Engineer: The target is a twin-arginine translocation signal domain-containing protein from Oscillospiraceae.

Target sequence: MSYTFSRRAFLKYSAATAVAVAGASLLGGCEYQDPKNPVCKTLPGAIKSDLQVIAGLKSMKIESNSNTCRLEVDIESARANPIRLTTDCFSIAVKDSEGKSRYFSMNYGGVQILNAENLRIEQKKPITLHLAAANFPELQDGDTVLFQYIPIRDNSEYSMIWEITKEVYEEFIANQSTSKN

Starting binder: MSDFIIIFRLYTVYRMLKRYVKEGRESDPIFKRLIKEGLKLIEKLRKSGAKLDKDAKDVIKFIEKLAQ

Predicted complex (target, then binder):
Amino acid sequence: MSYTFSRRAFLKYSAATAVAVAGASLLGGCEYQDPKNPVCKTLPGAIKSDLQVIAGLKSMKIESNSNTCRLEVDIESARANPIRLTTDCFSIAVKDSEGKSRYFSMNYGGVQILNAENLRIEQKKPITLHLAAANFPELQDGDTVLFQYIPIRDNSEYSMIWEITKEVYEEFIANQSTSKN
Amino acid sequence: MSDFIIIFRLYTVYRMLKRYVKEGRESDPIFKRLIKEGLKLIEKLRKSGAKLDKDAKDVIKFIEKLAQ
């Protein structure tokens, strides 16, 4: 499934995202035990922050032939001041079934923004980012991928995390094969 | 919040702190706020009794040294 994170898509994420996030609403797919640091467990899946920012992890694809994880992220801001995008805003990790780290993007040059550098997110002008993480492992049974977006530079008090199990990832990939648009 | 997510966020604070040190910006109020946030995450890991690998222990040592 393909969608654009526009004003209409922002409302879709807020009100009618249940189909786009595997039948879960933004609130139904997210844990808000710490409202500054919500966690979403669906793919695709969206998080709405206290900072008037909504981000949707639209797709994830692990390419074993190049050892690369590619991500598409929609971001829209209602904030008056533009948000600056840098690679420091993104990170990705893999943990195994025992909770041990198998991968941190920090150890491999971080997450790269493929379609923009020094881009700004202007109020009410959503953007789709294409991200890549190098040296990415193939997932093993019991693995979980964690993807983090920090909307305000150097303010790690507010973060968004997608916690995507291998099973959720594989279901997403299977659905892409049958619902290609 | 799982121990792994706390460690993941701690690594993010570590990366930001290292950038400030590399750029000579230790006097920036943001730097001091990042240290404080790192110490909060470290405390959470210690209260939970988290099992920490060498890399996480090194990150903790780095942050605690900056806090002195």

All structures and binding effects here come from computational prediction, not from experiment.

The first design combines F4L and L34M. In the binder's first helix, F4 rests against target A93, K95, S101, F104 and L146; in the second, L34 grazes target D154 and S156. Is binding up, down or flat?

Analyst: Down, in the prediction, so the starting binder remains the incumbent. L4 keeps only target K95 and L146, and M34 just brushes S156. Leucine may cover too little of that surface, though either substitution could be responsible.

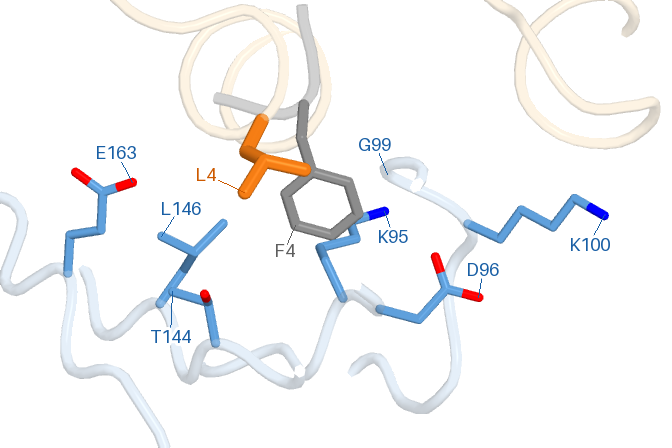
F4L near target K95 and L146, with the old side chain gray, the new one orange and target residues blue. The close-ups each come from a single predicted structure, whose polar contacts are dashed; a bond that most other predictions lack is treated as absent in the text.

Engineer: Next are F4M, at that same site, and R19K. Binder R19 forms salt bridges with target D88 and D154 but lies near the positive R153. Does the pair favour binding?

Analyst: It favours predicted binding and becomes the incumbent. M4 reaches target K95, T144 and L146, while K19 keeps both bridges without the close approach to R153. Binder I5 shifts from target L146 to V39 and E163. Flexible methionine may let the helix settle differently, but the credit cannot be divided.

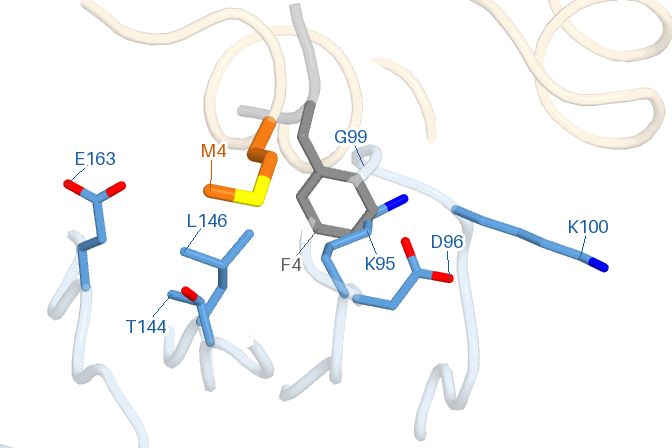
F4M beside target K95, T144 and L146.

Engineer: In the second helix, R33 hydrogen-bonds to the backbone of target D154 and touches N155, while E37 skims target S156 and E157. Do R33K and E37H enhance binding?

Analyst: Yes, predicted binding improves, and both carry forward. K33 has no lasting contact, but H37 hydrogen-bonds to target S156 and lies against E157. Removing a negative charge beside an acidic loop plausibly helps.

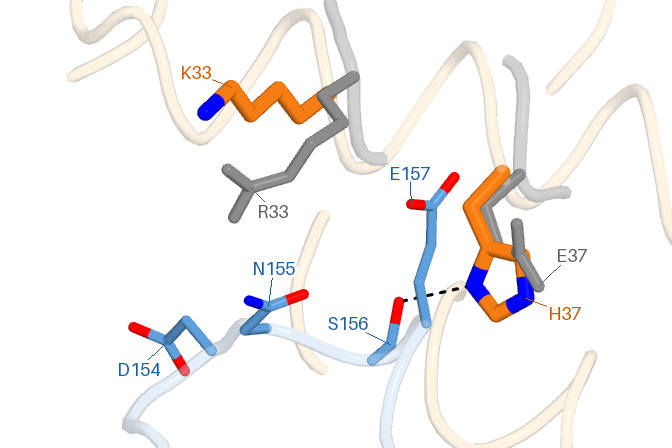
E37H and R33K along the target loop from D154 to E157.

Engineer: Binder R9 hydrogen-bonds to target N37 and the S156 backbone, and touches I161. L34 still only grazes the loop. Are R9F and L34A worth it?

Analyst: Probably not; predicted binding falls sharply, with no reliable bound arrangement. A rigid ring may fit poorly among R9's polar partners, or alanine may weaken the binder's own packing.

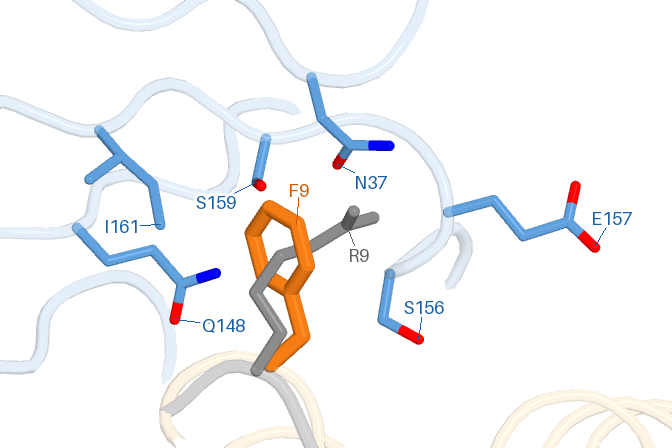
R9F with target N37, S156 and I161.

Engineer: M4 sits against target K95, T144 and L146, and H37 bonds to target S156. How does predicted affinity change with M4W and H37V?

Analyst: It holds about steady, so the incumbent stays. W4 meets target K95 and G99 and hydrogen-bonds to E163, while V37 touches only E157. Binder K19 loses its bridge to target D154. Gains and losses may cancel.

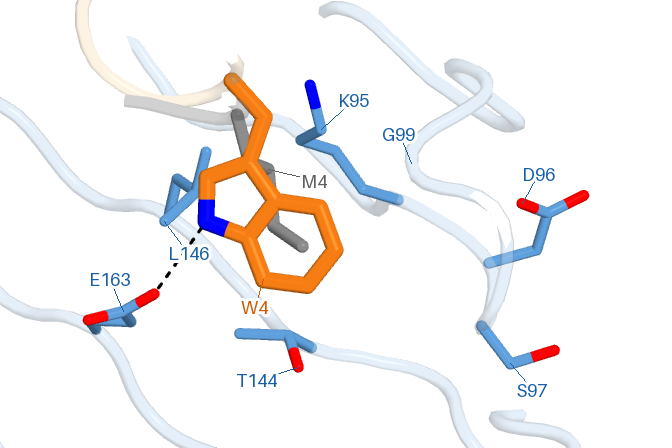
M4W among target K95, G99 and E163.

Engineer: Are M4Y and F8Q favourable? M4 has the same three partners, and F8 nestles among target S91, I92, A93, F104, L146, Q148 and I161.

Analyst: No, they are predicted to be strongly unfavourable, and the binder cannot be placed with confidence. Since other aromatic residues fit at position 4, the likelier cause is polar glutamine on F8's largely hydrophobic patch.

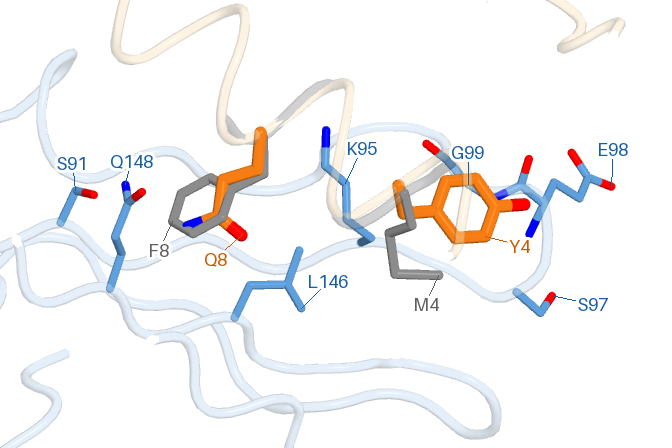
F8Q and M4Y, laid onto the earlier design's pose, near target S91, K95, L146 and Q148.

Engineer: Binder K19 bridges to target D88 and D154, and binder K40 to target E157. Up, down or flat for K19E with K40P?

Analyst: Far down, as modelled. Neither new residue holds a contact, and binder M16 and Y20 lose target D154 too. Glutamate probably repels the two aspartates, while proline may disrupt the second helix.

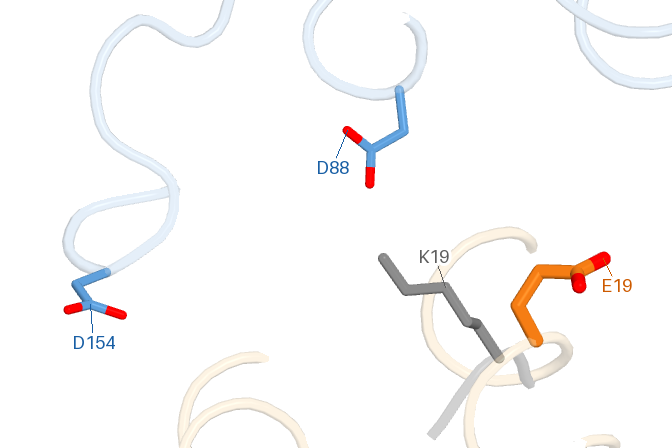
K19E opposite target D88 and D154.

Engineer: Another design pairs K19R, at that double salt bridge, with D55E in the third helix, where D55 has no regular target partner. Does this favour or disfavour binding?

Analyst: It favours binding in the prediction and takes over as incumbent. R19 keeps both bridges, although target R153 is close again, and E55 stays off the target. The contacts do not explain the gain.

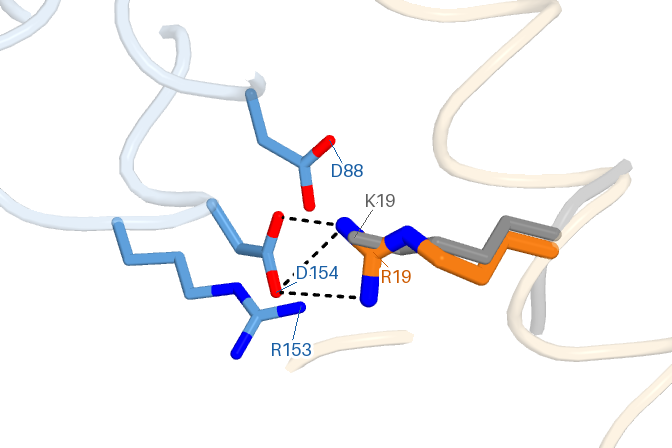
K19R with target D88, R153 and D154.

Engineer: M4F and K33R restore two starting residues. M4 touches target K95, T144 and L146; K33 has no stable partner. Do they enhance binding?

Analyst: No, predicted binding is essentially unaltered, and neither is kept. F4 regains its original contacts, while R33 finds none. Binder R15 trades hydrogen bonds to target M106 and N107 for a salt bridge with D88. Methionine thus shows no clear advantage over phenylalanine here.

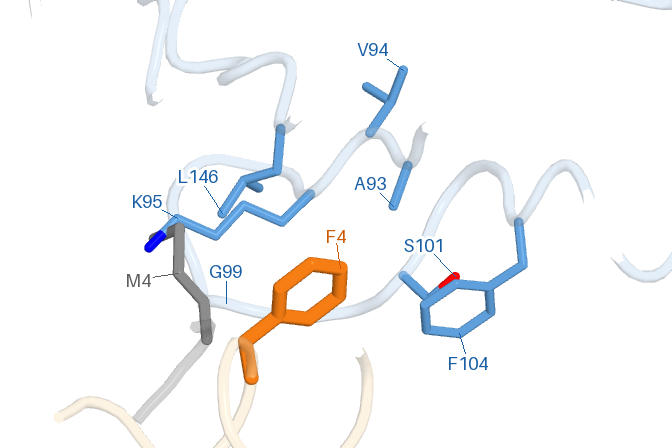
M4F against target A93, K95, F104 and L146.

Engineer: Binder M1 brushes target N37, and K40 now only skirts target E157. Is there anything to gain from M1A and K40Q?

Analyst: Not for binding; little change is expected, and the incumbent stands. A1 loses the contact and Q40 remains marginal, suggesting that neither position contributes much.

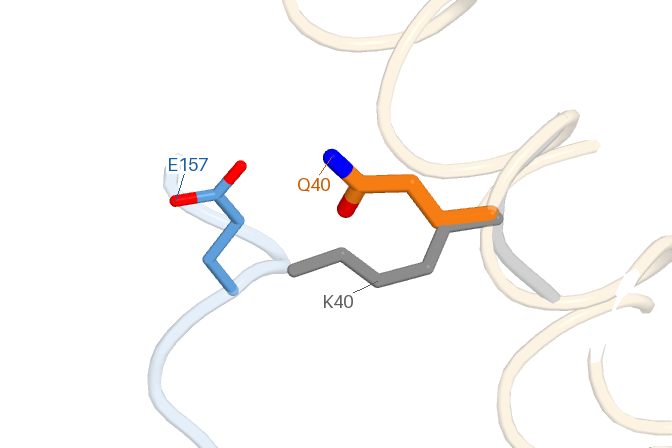
K40Q near target E157.

Engineer: Binder M16 leans on target D154, while K47 makes no sustained contact. What happens to predicted affinity with M16I and K47R?

Analyst: It falls, so both are dropped. I16 still meets target D154 and R47 stays clear, but binder R15 loses its hydrogen bonds to target M106 and N107. Branched isoleucine might shift the helix, though the cause is uncertain.

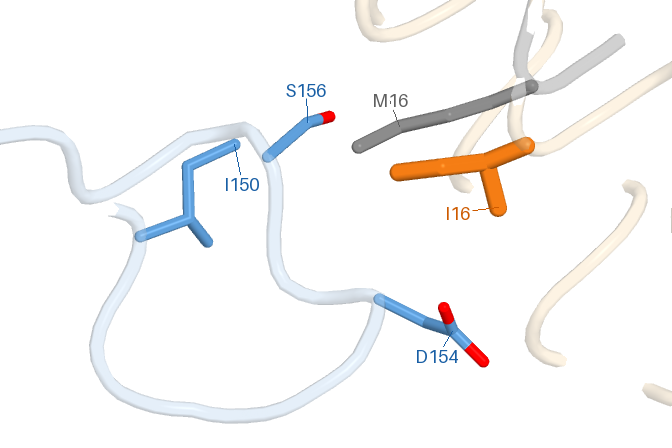
M16I beside target I150, D154 and S156.

Engineer: Would F8D with L34A be favourable? F8 fills the patch around target A93, F104 and L146, and L34 lightly meets target D154 and S156.

Analyst: No, the prediction is much worse, with no dependable placement. Burying aspartate's charge against hydrophobic side chains should be costly. However, L34A appears in another sharp decline and may contribute.

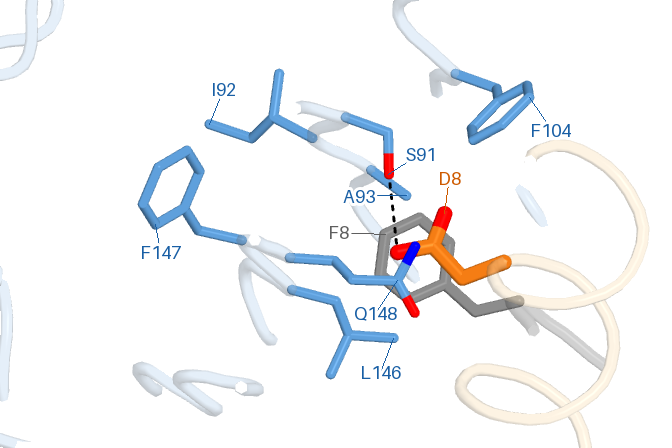
F8D at the patch formed by target A93, F104 and L146.

Engineer: R9 bonds to target N37 and touches I161, while R19 bridges target D88 and D154. Do R9L and R19K send binding up, down or leave it flat?

Analyst: Flat, by prediction, leaving the incumbent in place. L9 keeps only target I161, and K19 preserves both bridges. R9's hydrogen bonding therefore looks dispensable, and either positive residue seems to serve at 19.

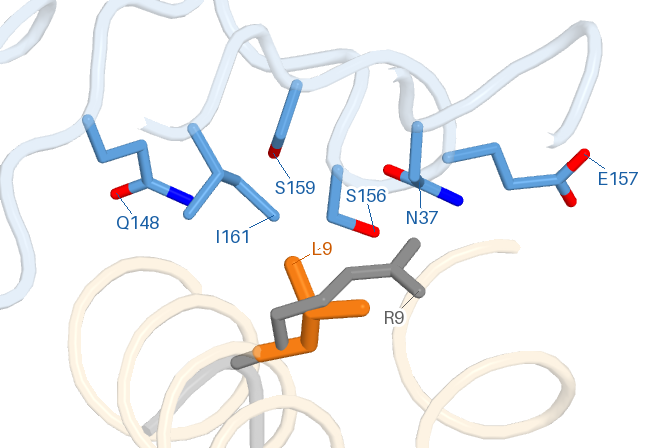
R9L between target N37 and I161.

Engineer: L34 has only glancing contact with target D154 and S156, whereas H37 bonds to S156 and touches E157. Do L34N and H37V favour binding?

Analyst: They favour predicted binding, giving a new incumbent. N34 hydrogen-bonds to the backbones of target D154 and S156, and to the serine side chain. V37 rests on S156 and E157, and binder I30 gains target D154 and N155. Asparagine's amide probably suits the loop's exposed polar groups, though it is not tested alone.

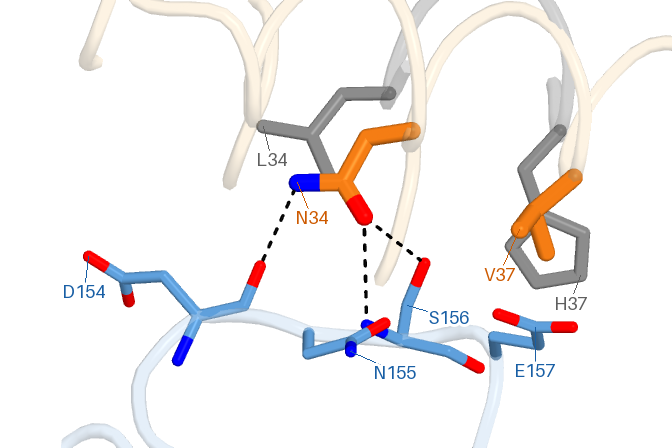
H37V and L34N facing target D154, N155, S156 and E157.

Engineer: F8 occupies its patch, and binder Y11 shares target F104 with it. Do F8W and Y11L enhance binding?

Analyst: No, they greatly reduce predicted binding. W8 keeps most partners and adds target F147, but neither new residue holds F104. Binder R19 also loses target D88. Uncovering F104 or forcing in a larger ring could explain the drop.

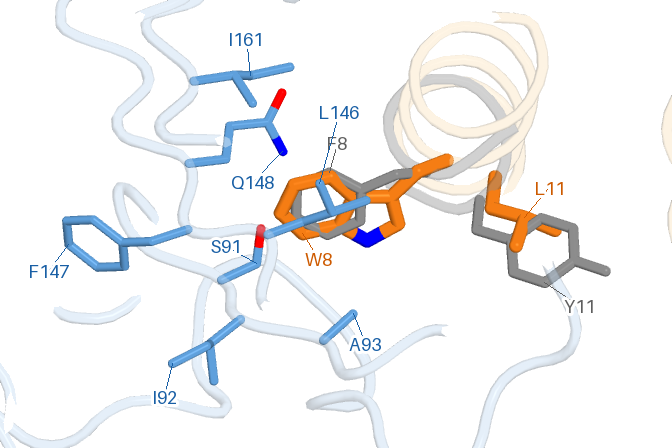
F8W among target A93, L146, F147 and Q148.

Engineer: Binder I5 contacts target V39 and E163, and M16 contacts target D154. Are I5F and M16Q worth making?

Analyst: Probably not; a steep fall in binding is predicted, and the complex has no trustworthy geometry. Phenylalanine may crowd the site, or glutamine may replace methionine's packing poorly, but no dependable contacts can distinguish the two.

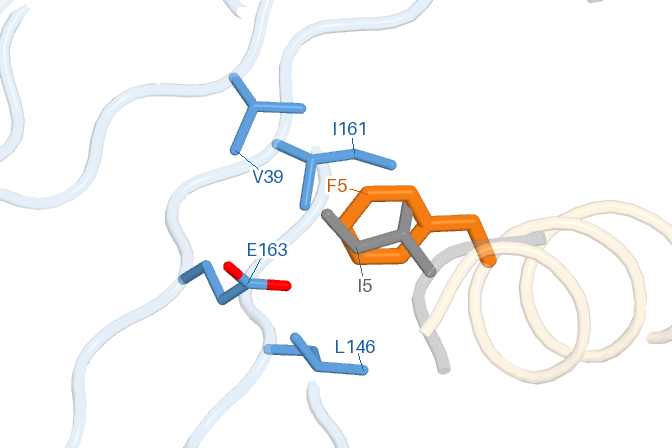
I5F near target V39, L146 and E163.

Engineer: R19 holds target D88 and D154, and K33 grazes target N155 and E157. Describe predicted affinity after R19Y and K33N.

Analyst: Predicted affinity falls, and the incumbent stays. Y19 has no persistent partner, N33 just brushes target N155, and binder I30 loses that residue. Losing the positive charge between two aspartates is the likeliest reason.

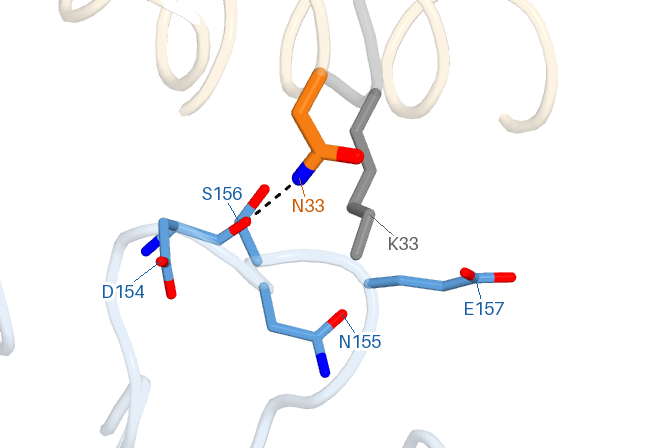
K33N beside target N155 and E157.

Engineer: I5 lies against target V39 and E163, and binder Y20 hydrogen-bonds to target D154. Are I5R and Y20H favourable?

Analyst: No, unfavourable as computed. R5 gains a salt bridge with target E163 but approaches the positive K41. H20 touches target D154 without the hydrogen bond. Repulsion and the lost bond may outweigh the new bridge.

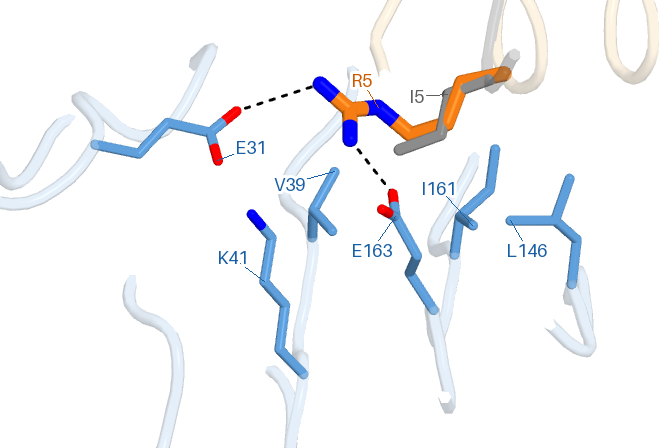
I5R with target V39, K41 and E163.

Engineer: Which design is best overall?

Analyst: The incumbent carrying F4M, R33K, L34N, E37V and D55E. It is predicted to bind far better than the starting binder, with a confidently modelled interface.

Final binder: MSDMIIIFRLYTVYRMLKRYVKEGRESDPIFKKNIKVGLKLIEKLRKSGAKLDKEAKDVIKFIEKLAQ

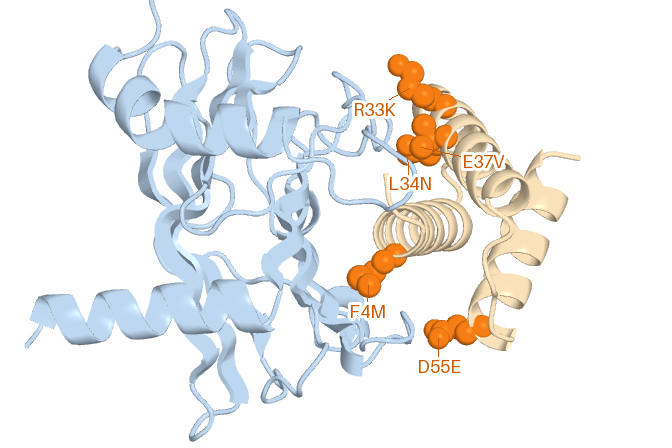
The final complex, with the target pale blue, the binder pale orange and side chains that differ from the start as orange spheres.

Engineer: What does this target want from a binder?

Analyst: The predictions favour a first helix that covers the target's strands with phenylalanine at 8, flanked by isoleucine at 5, tyrosine at 11 and methionine or phenylalanine at 4. Binder T12 and R15 add hydrogen bonds to target Q148 and N107. Toward the acidic patch, they favour arginine or lysine at 19 between target D88 and D154, supported by M16 and Y20. On the second helix, they favour asparagine at 34 to bond with the target's D154 to S156 loop, with uncharged valine at 37.

They disfavour polar, charged or larger residues at 8, losing the positive charge at 19, phenylalanine or arginine at 5, and probably alanine at 34 or proline at 40. Because every design changes two residues, each single-position preference remains an inference.